Target: AsnC family transcriptional regulator from Methylobacteriaceae

Target sequence: MMFEYTRRSGAPTVFNDGITFHVDQISRHGEGSGPIDISHLIDRSYGYHSSRELRWHLAERFGLRPNAVALREVH

Starting minibinder: GSFYANFPVPRNPPYISYVFWGEEESEGYERVSIRKEGEDRYTVRLVRLYLDNGYAKIVELRVEEDVPFEEAARLFREWLVEIANQ

Co-folded model of the target and the binder:
Amino acid sequence: MMFEYTRRSGAPTVFNDGITFHVDQISRHGEGSGPIDISHLIDRSYGYHSSRELRWHLAERFGLRPNAVALREVH
Amino acid sequence: GSFYANFPVPRNPPYISYVFWGEEESEGYERVSIRKEGEDRYTVRLVRLYLDNGYAKIVELRVEEDVPFEEAARLFREWLVEIANQ
């Protein structure tokens, strides 16, 4: 299952594991259907440490295996 | 160690977090976070993301809600130290 997302700019932090990002918009792409906006299903105040964390959140939410989640950042 | 016990926590954060990653991308992780709920009201969470029969699961191991900032920062550092020593 493919998800396309945009980042909202976040202030850099001085924390050990670096800069977090916030998701601004995210859509789900199914086979044979157009994109579905799912931005209302995410916590836009959540700071992700990497796309790895975002993948795991989406996997948990949609009942998927993490390796079944494809992510693409769009600009 | 003293790194986690002294981890920087800026005042009036909207959200602060730290992640203990597993070595492989297919492994889970643990996250400690502070989220601002309102004026001097914060929630501190420790969550674990893990695989259950190949599916991603989230469990909240600890939650302290609506605590003042100084307590939230203390709990955040305390929990980081505890996880780092596991």

All structures and binding effects described here were predicted by computation, and none was measured.

## Variant 1: E25K/G54S

When E25K/G54S was introduced into the starting design, predicted binding weakened. Both positions lay in binder loops: Glu25 had packed against target Arg52 and formed a salt bridge with Arg55, while Gly54 had grazed target Arg65 and Pro66. The variant could not be placed reliably. Lysine may have been repelled by the arginines, but neither mutation was tested alone.

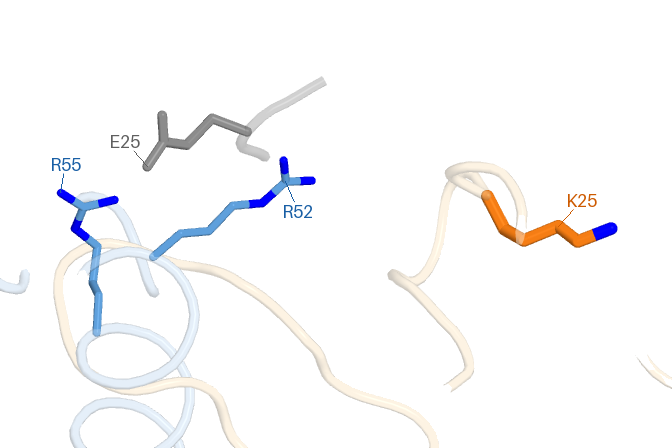
E25K laid onto the earlier design's pose, with the old side chain in gray, the new one in orange and target Arg52 and Arg55 in blue. Here and below, any dashes link polar atoms that lie close in one sampled model; only those that persist from model to model count as bonds in the text.

## Variant 2: V19A/R31K

The V19A/R31K variant was compared with the current lead, still the starting design, and its computed binding was equivalent. On strand 1, alanine gave up valine's packing against target His49. On strand 2, lysine preserved arginine's salt bridge to target Glu53 and hydrogen bonds to Tyr46 and the Gly47 backbone, suggesting that either long cation could serve. Neither mutation was kept.

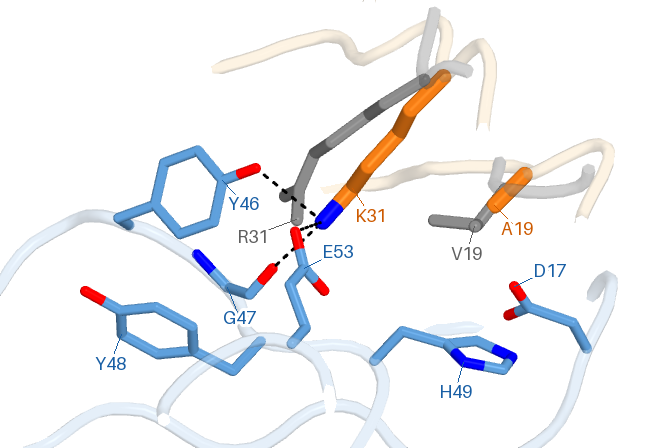
V19A/R31K with target Asp17, Tyr46, Gly47, His49 and Glu53.

## Variant 3: G28V

G28V left the design a weaker binder in the prediction and was dropped. Binder Gly28, in a loop, had only brushed target Arg52 and Trp56, and valine gave no dependable binding mode. A branched side chain may have crowded this spot or disfavored a backbone shape open to glycine.

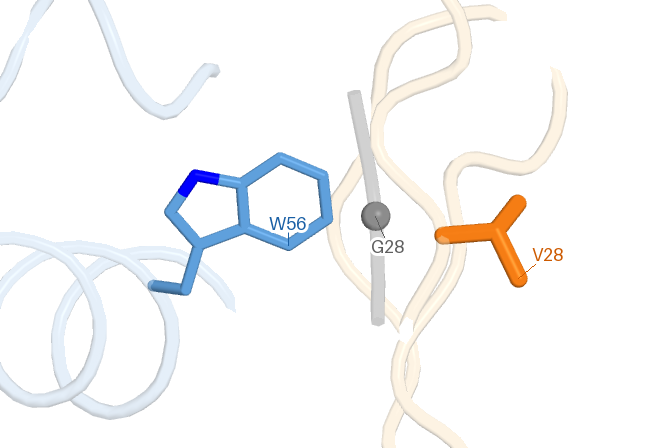
G28V with target Trp56.

## Variant 4: S17N/R35G

Next came S17N/R35G, which hurt predicted binding and was set aside. Binder Ser17 on strand 1 had hydrogen-bonded to target His49, and binder Arg35 on strand 2 had paired with target Asp43. The new complex was uncertain. Glycine could not supply that salt bridge, although asparagine may also have fitted poorly.

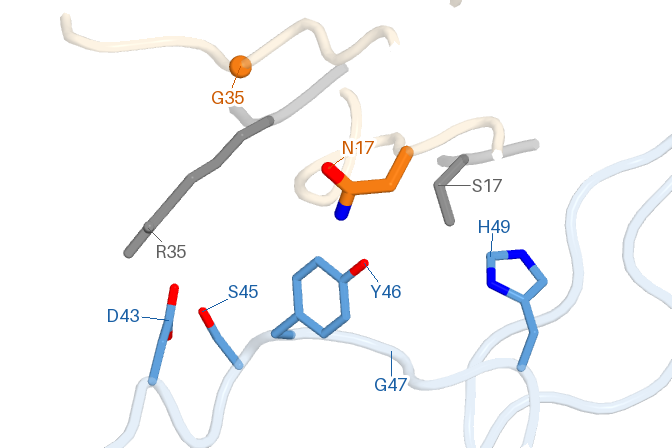
S17N/R35G with target Asp43, Ser45 and His49.

## Variant 5: L49E

With the current lead as the baseline, L49E lowered predicted affinity and was discarded. Binder Leu49 on strand 3 had rested against target Trp56, and no convincing pose emerged with glutamate. Putting a charge against that aromatic surface probably sacrificed hydrophobic packing and added a cost for shedding water.

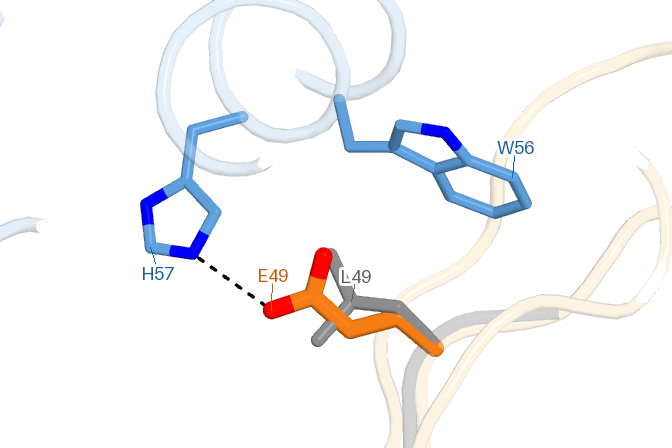
L49E with target Trp56 and His57.

## Variant 6: K57R

Computed affinity after K57R stood level with that of the current lead, so lysine stayed. At this strand 4 position, both side chains made only glancing contact with target Glu60, consistent with a conservative swap at the edge of the interface.

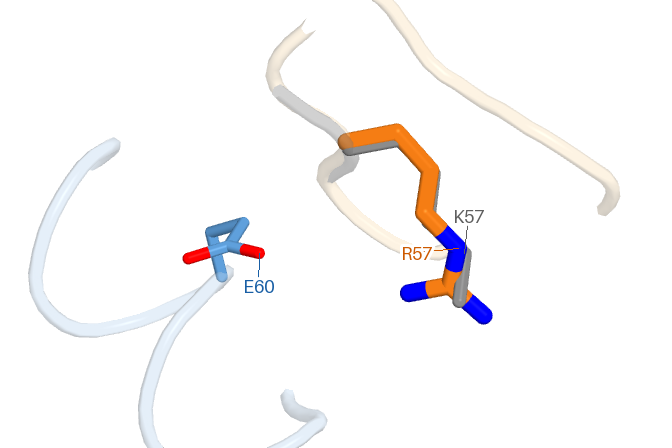
K57R with target Glu60.

## Variant 7: P10L/A56R

When P10L/A56R was introduced, modelled binding weakened, and the current lead was retained. Pro10, in a binder loop, had leaned on target Phe15. Binder Ala56 on strand 4 had nestled among target Trp56, Ala59, Glu60 and Pro66. The variant had no reliable pose. Arginine was plausibly too large for that space, though the loop mutation may have contributed.

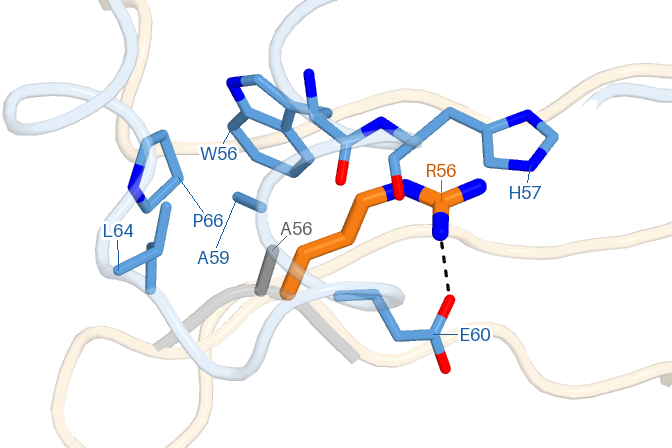
A56R with target Trp56, Ala59, Glu60 and Pro66.

## Variant 8: S17T/R31K

The S17T/R31K variant was judged equivalent to the current lead in predicted binding and was not adopted. Threonine lost serine's hydrogen bond to target His49 and only skimmed target Thr13 and Thr20. Lysine again held target Tyr46, Gly47 and Glu53, supporting the idea that it could stand in for arginine.

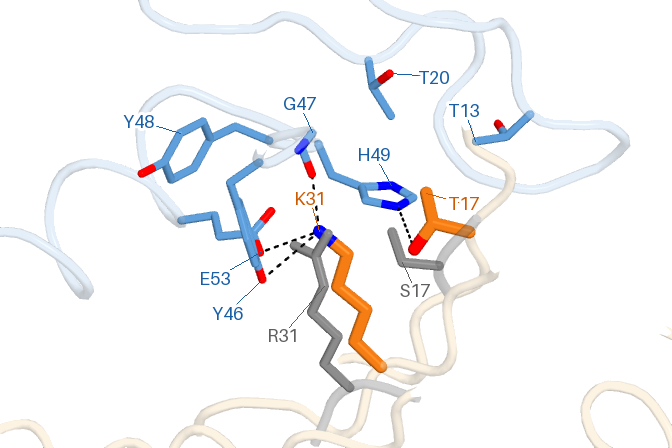
S17T/R31K with target Thr13, Thr20, Tyr46, Gly47, His49 and Glu53.

## Variant 9: L51V/G54A

L51V/G54A made for a weaker predicted binder and was dropped. Binder Leu51 on strand 3 had spanned target Trp56 and Pro66, whereas binder Gly54 had hardly met the target. The variant's placement was unresolved. The shorter valine may have failed to reach both rings, but its effect could not be separated from the loss of glycine.

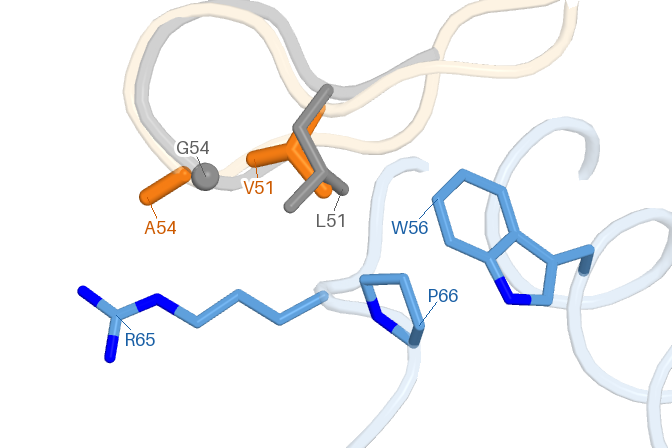
L51V/G54A with target Trp56, Arg65 and Pro66.

## Variant 10: A56K

A56K was tried next. It hurt modelled binding and was not kept. No trustworthy pose was found, even though lysine might in principle have paired with target Glu60. This single mutation suggested that alanine's close fit against the target helix and Pro66 mattered more than complementary charge.

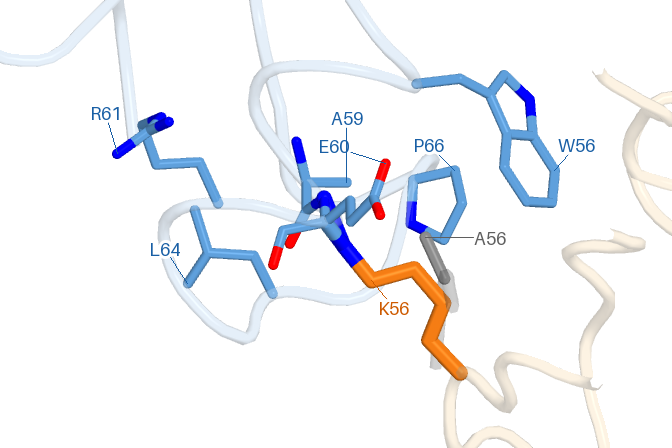
A56K with target Trp56, Ala59, Glu60 and Pro66.

## Variant 11: Y15E

Relative to the current lead, Y15E raised predicted affinity and was carried forward. Binder Tyr15 on strand 1 had lightly touched target Tyr46 and Gly47, and glutamate made no persistent contact, so local contacts did not explain the gain. Elsewhere, binder Trp21 and Leu49 gained packing against target Trp56 and His57, respectively. Binder Pro10 left target Phe15, and backbone hydrogen bonds from binder Gly22 and Glu24 to target Arg52 disappeared.

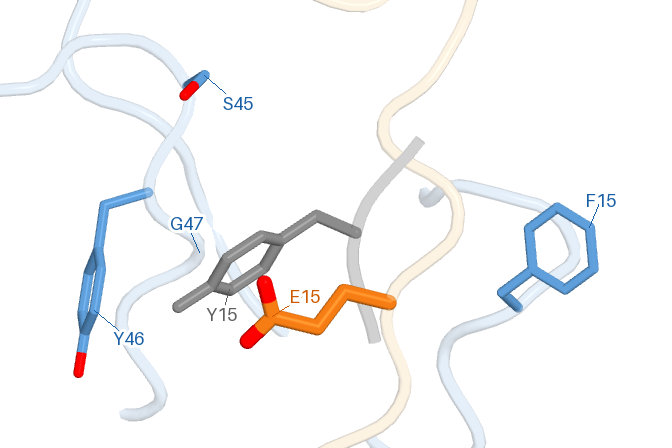
Y15E with target Phe15, Ser45, Tyr46 and Gly47.

## Variant 12: G54Q

Expected affinity after G54Q stood level with that of the current lead, now carrying Y15E, and glycine was retained. Glutamine packed against target Arg65 without evident benefit. This binder loop apparently tolerated a side chain, which pointed toward E25K and L51V as the liabilities in the earlier pairs, although the substitutions and background differed.

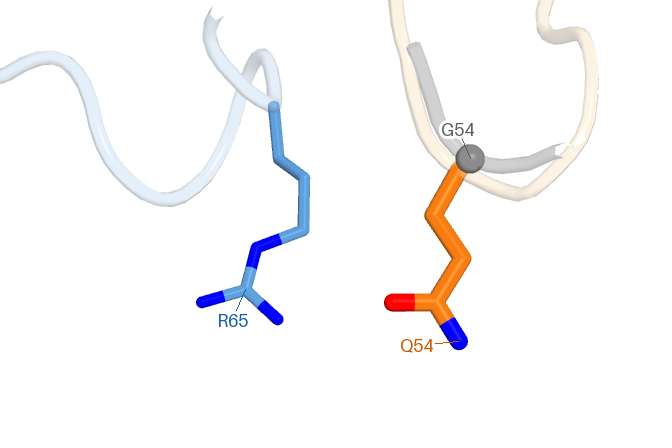
G54Q with target Arg65.

## Variant 13: P14W/R31S

When P14W/R31S was introduced into the current lead, predicted binding weakened, and both mutations were discarded. The new loop tryptophan reached target Phe15, where proline had made no lasting contact, but serine lost all of arginine's links to target Tyr46, Gly47 and Glu53. The pose shifted, bringing binder Glu15 against target Tyr46 and binder Arg35 to target Asp43 and Ser45. These gains probably could not offset the lost polar network.

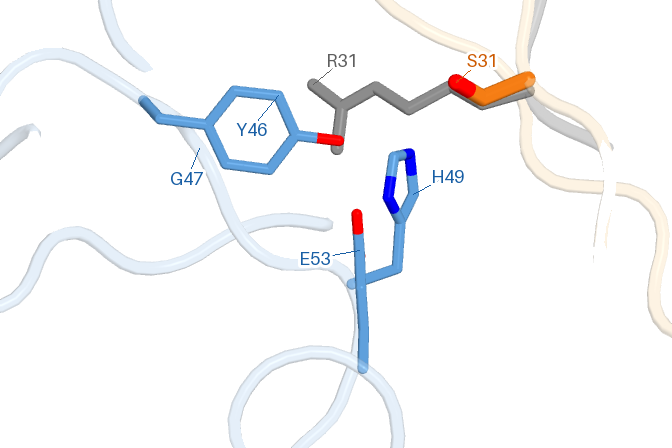
R31S with target Tyr46, Gly47, His49 and Glu53.

## Variant 14: F7L/Y29L

F7L/Y29L produced a stronger predicted binder, which became the current lead. Binder loop position 7 had no stable target contact just before or after the change. On strand 2, leucine kept tyrosine's packing against target Glu53 but lost its hydrogen bonds to Glu53 and His57.

Farther away, binder Pro10 returned to target Phe15, binder Tyr18 hydrogen-bonded to that residue's backbone, and binder Ser17 paired backbone to backbone with target Asp17. Better seating along this target loop may explain the gain, which could not be assigned to either mutation alone.

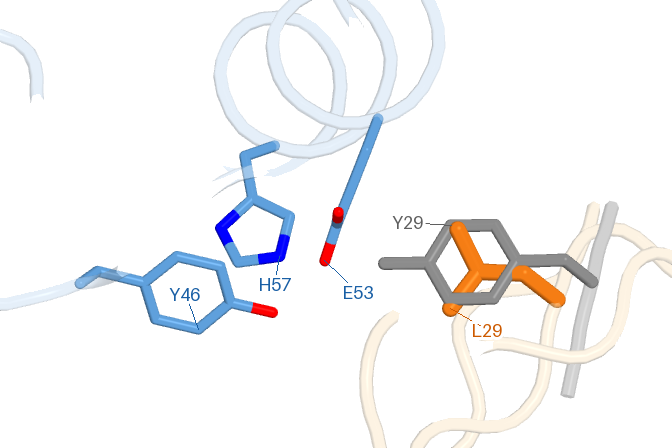
Y29L with target Tyr46, Glu53 and His57.

## Variant 15: I16P/I58S

Then came I16P/I58S, which severely hurt predicted binding and was rejected. Binder Ile16 on strand 1 had packed against target Phe15 and Asn16, and binder Ile58 on strand 4 against target Glu60. The variant yielded no well-defined complex. Proline lacks a backbone NH and fits poorly in strands, making it the likelier cause, though it was not tested alone.

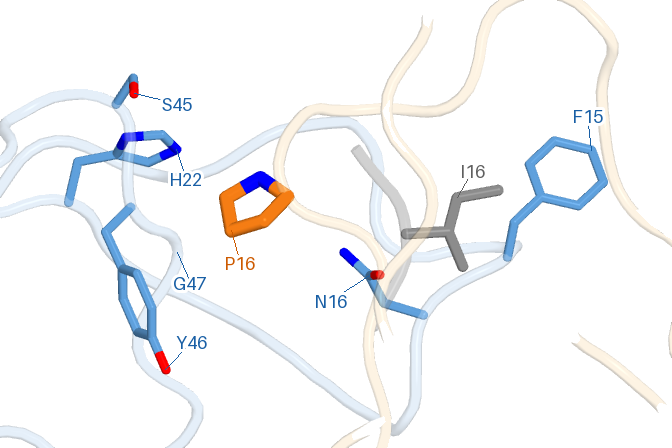
I16P laid onto the earlier design's pose, with target Phe15, Asn16 and Tyr46.

## Variant 16: Y18R/I58S

Against the current lead, Y18R/I58S raised computed affinity, and both mutations were kept. On strand 1, tyrosine's contacts with target Phe15, Asn16 and Asp17 gave way to an arginine salt bridge with Asp17. Serine stayed against target Glu60 and added a hydrogen bond to it. Both residues thus offered polar partners to target carboxylates, and either could have helped.

Binder Glu15 also engaged target Ser45 and Gly47, and binder Arg35 regained target Asp43, while binder Ser17 lost hydrogen bonds to target Asn16, Asp17 and His49. The tolerance of I58S here further implicated proline in the preceding variant.

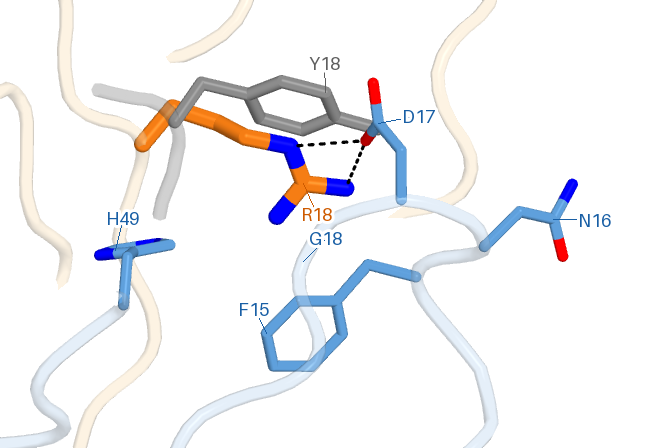
Y18R with target Phe15, Asn16 and Asp17.

## Variant 17: P10D/S17A

Predicted affinity after P10D/S17A stood far below that of the current lead, which was retained. Binder Pro10 had lain against target Phe15, and the backbone of binder Ser17 had hydrogen-bonded to target His49. The variant could not be positioned with confidence. Alanine could in principle keep a backbone bond, so a charged aspartate beside the aromatic ring was the more plausible problem, though the two effects were not separated.

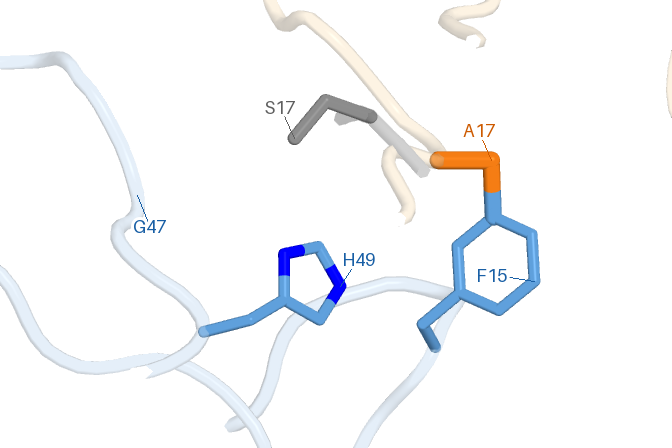
S17A with target Phe15, Gly47 and His49.

## Best design

The best design carried F7L/Y15E/Y18R/Y29L/I58S. It had a confidently modelled interface and was predicted to bind far better than the start.

Sequence: GSFYANLPVPRNPPEISRVFWGEEESEGLERVSIRKEGEDRYTVRLVRLYLDNGYAKSVELRVEEDVPFEEAARLFREWLVEIANQ

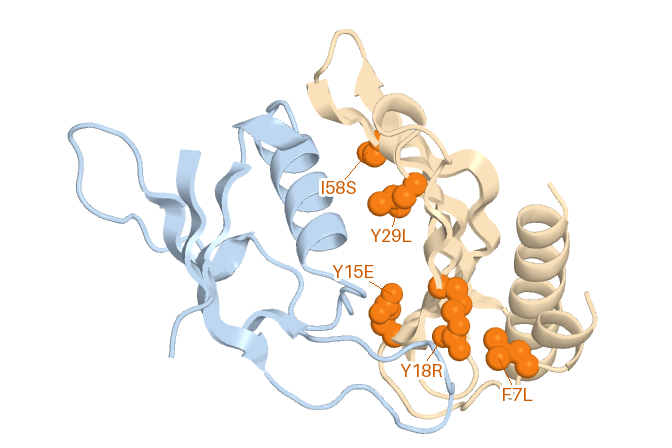
The final complex, with the target in pale blue, the binder in pale orange and side chains that differ from the start as orange spheres.

## What the target wants

Around target Trp56 and Pro66, the predictions favored close hydrophobic packing from binder Trp21, Leu49 and Leu51, with a small alanine at binder position 56. Target Phe15 was likewise met by nonpolar residues, binder Pro10 and Ile16.

The target's acidic residues were best served by complementary polar groups: arginine or lysine at binder position 31 for target Glu53 and neighboring Tyr46 and Gly47, and binder Arg18, Arg35 and Ser58 for target Asp17, Asp43 and Glu60, respectively. Binder Glu25 countered target Arg52. Glutamate was preferred to tyrosine at binder position 15, and leucines at 7 and 29 were favored as a pair.

The predictions argued most directly against binder valine at 28, glutamate at 49 and long cations at 56. Paired mutations also cautioned against aspartate at 10, proline at 16, charge reversal at 25 and shortening the side chains at 35 or 51 or cutting 31 back to serine.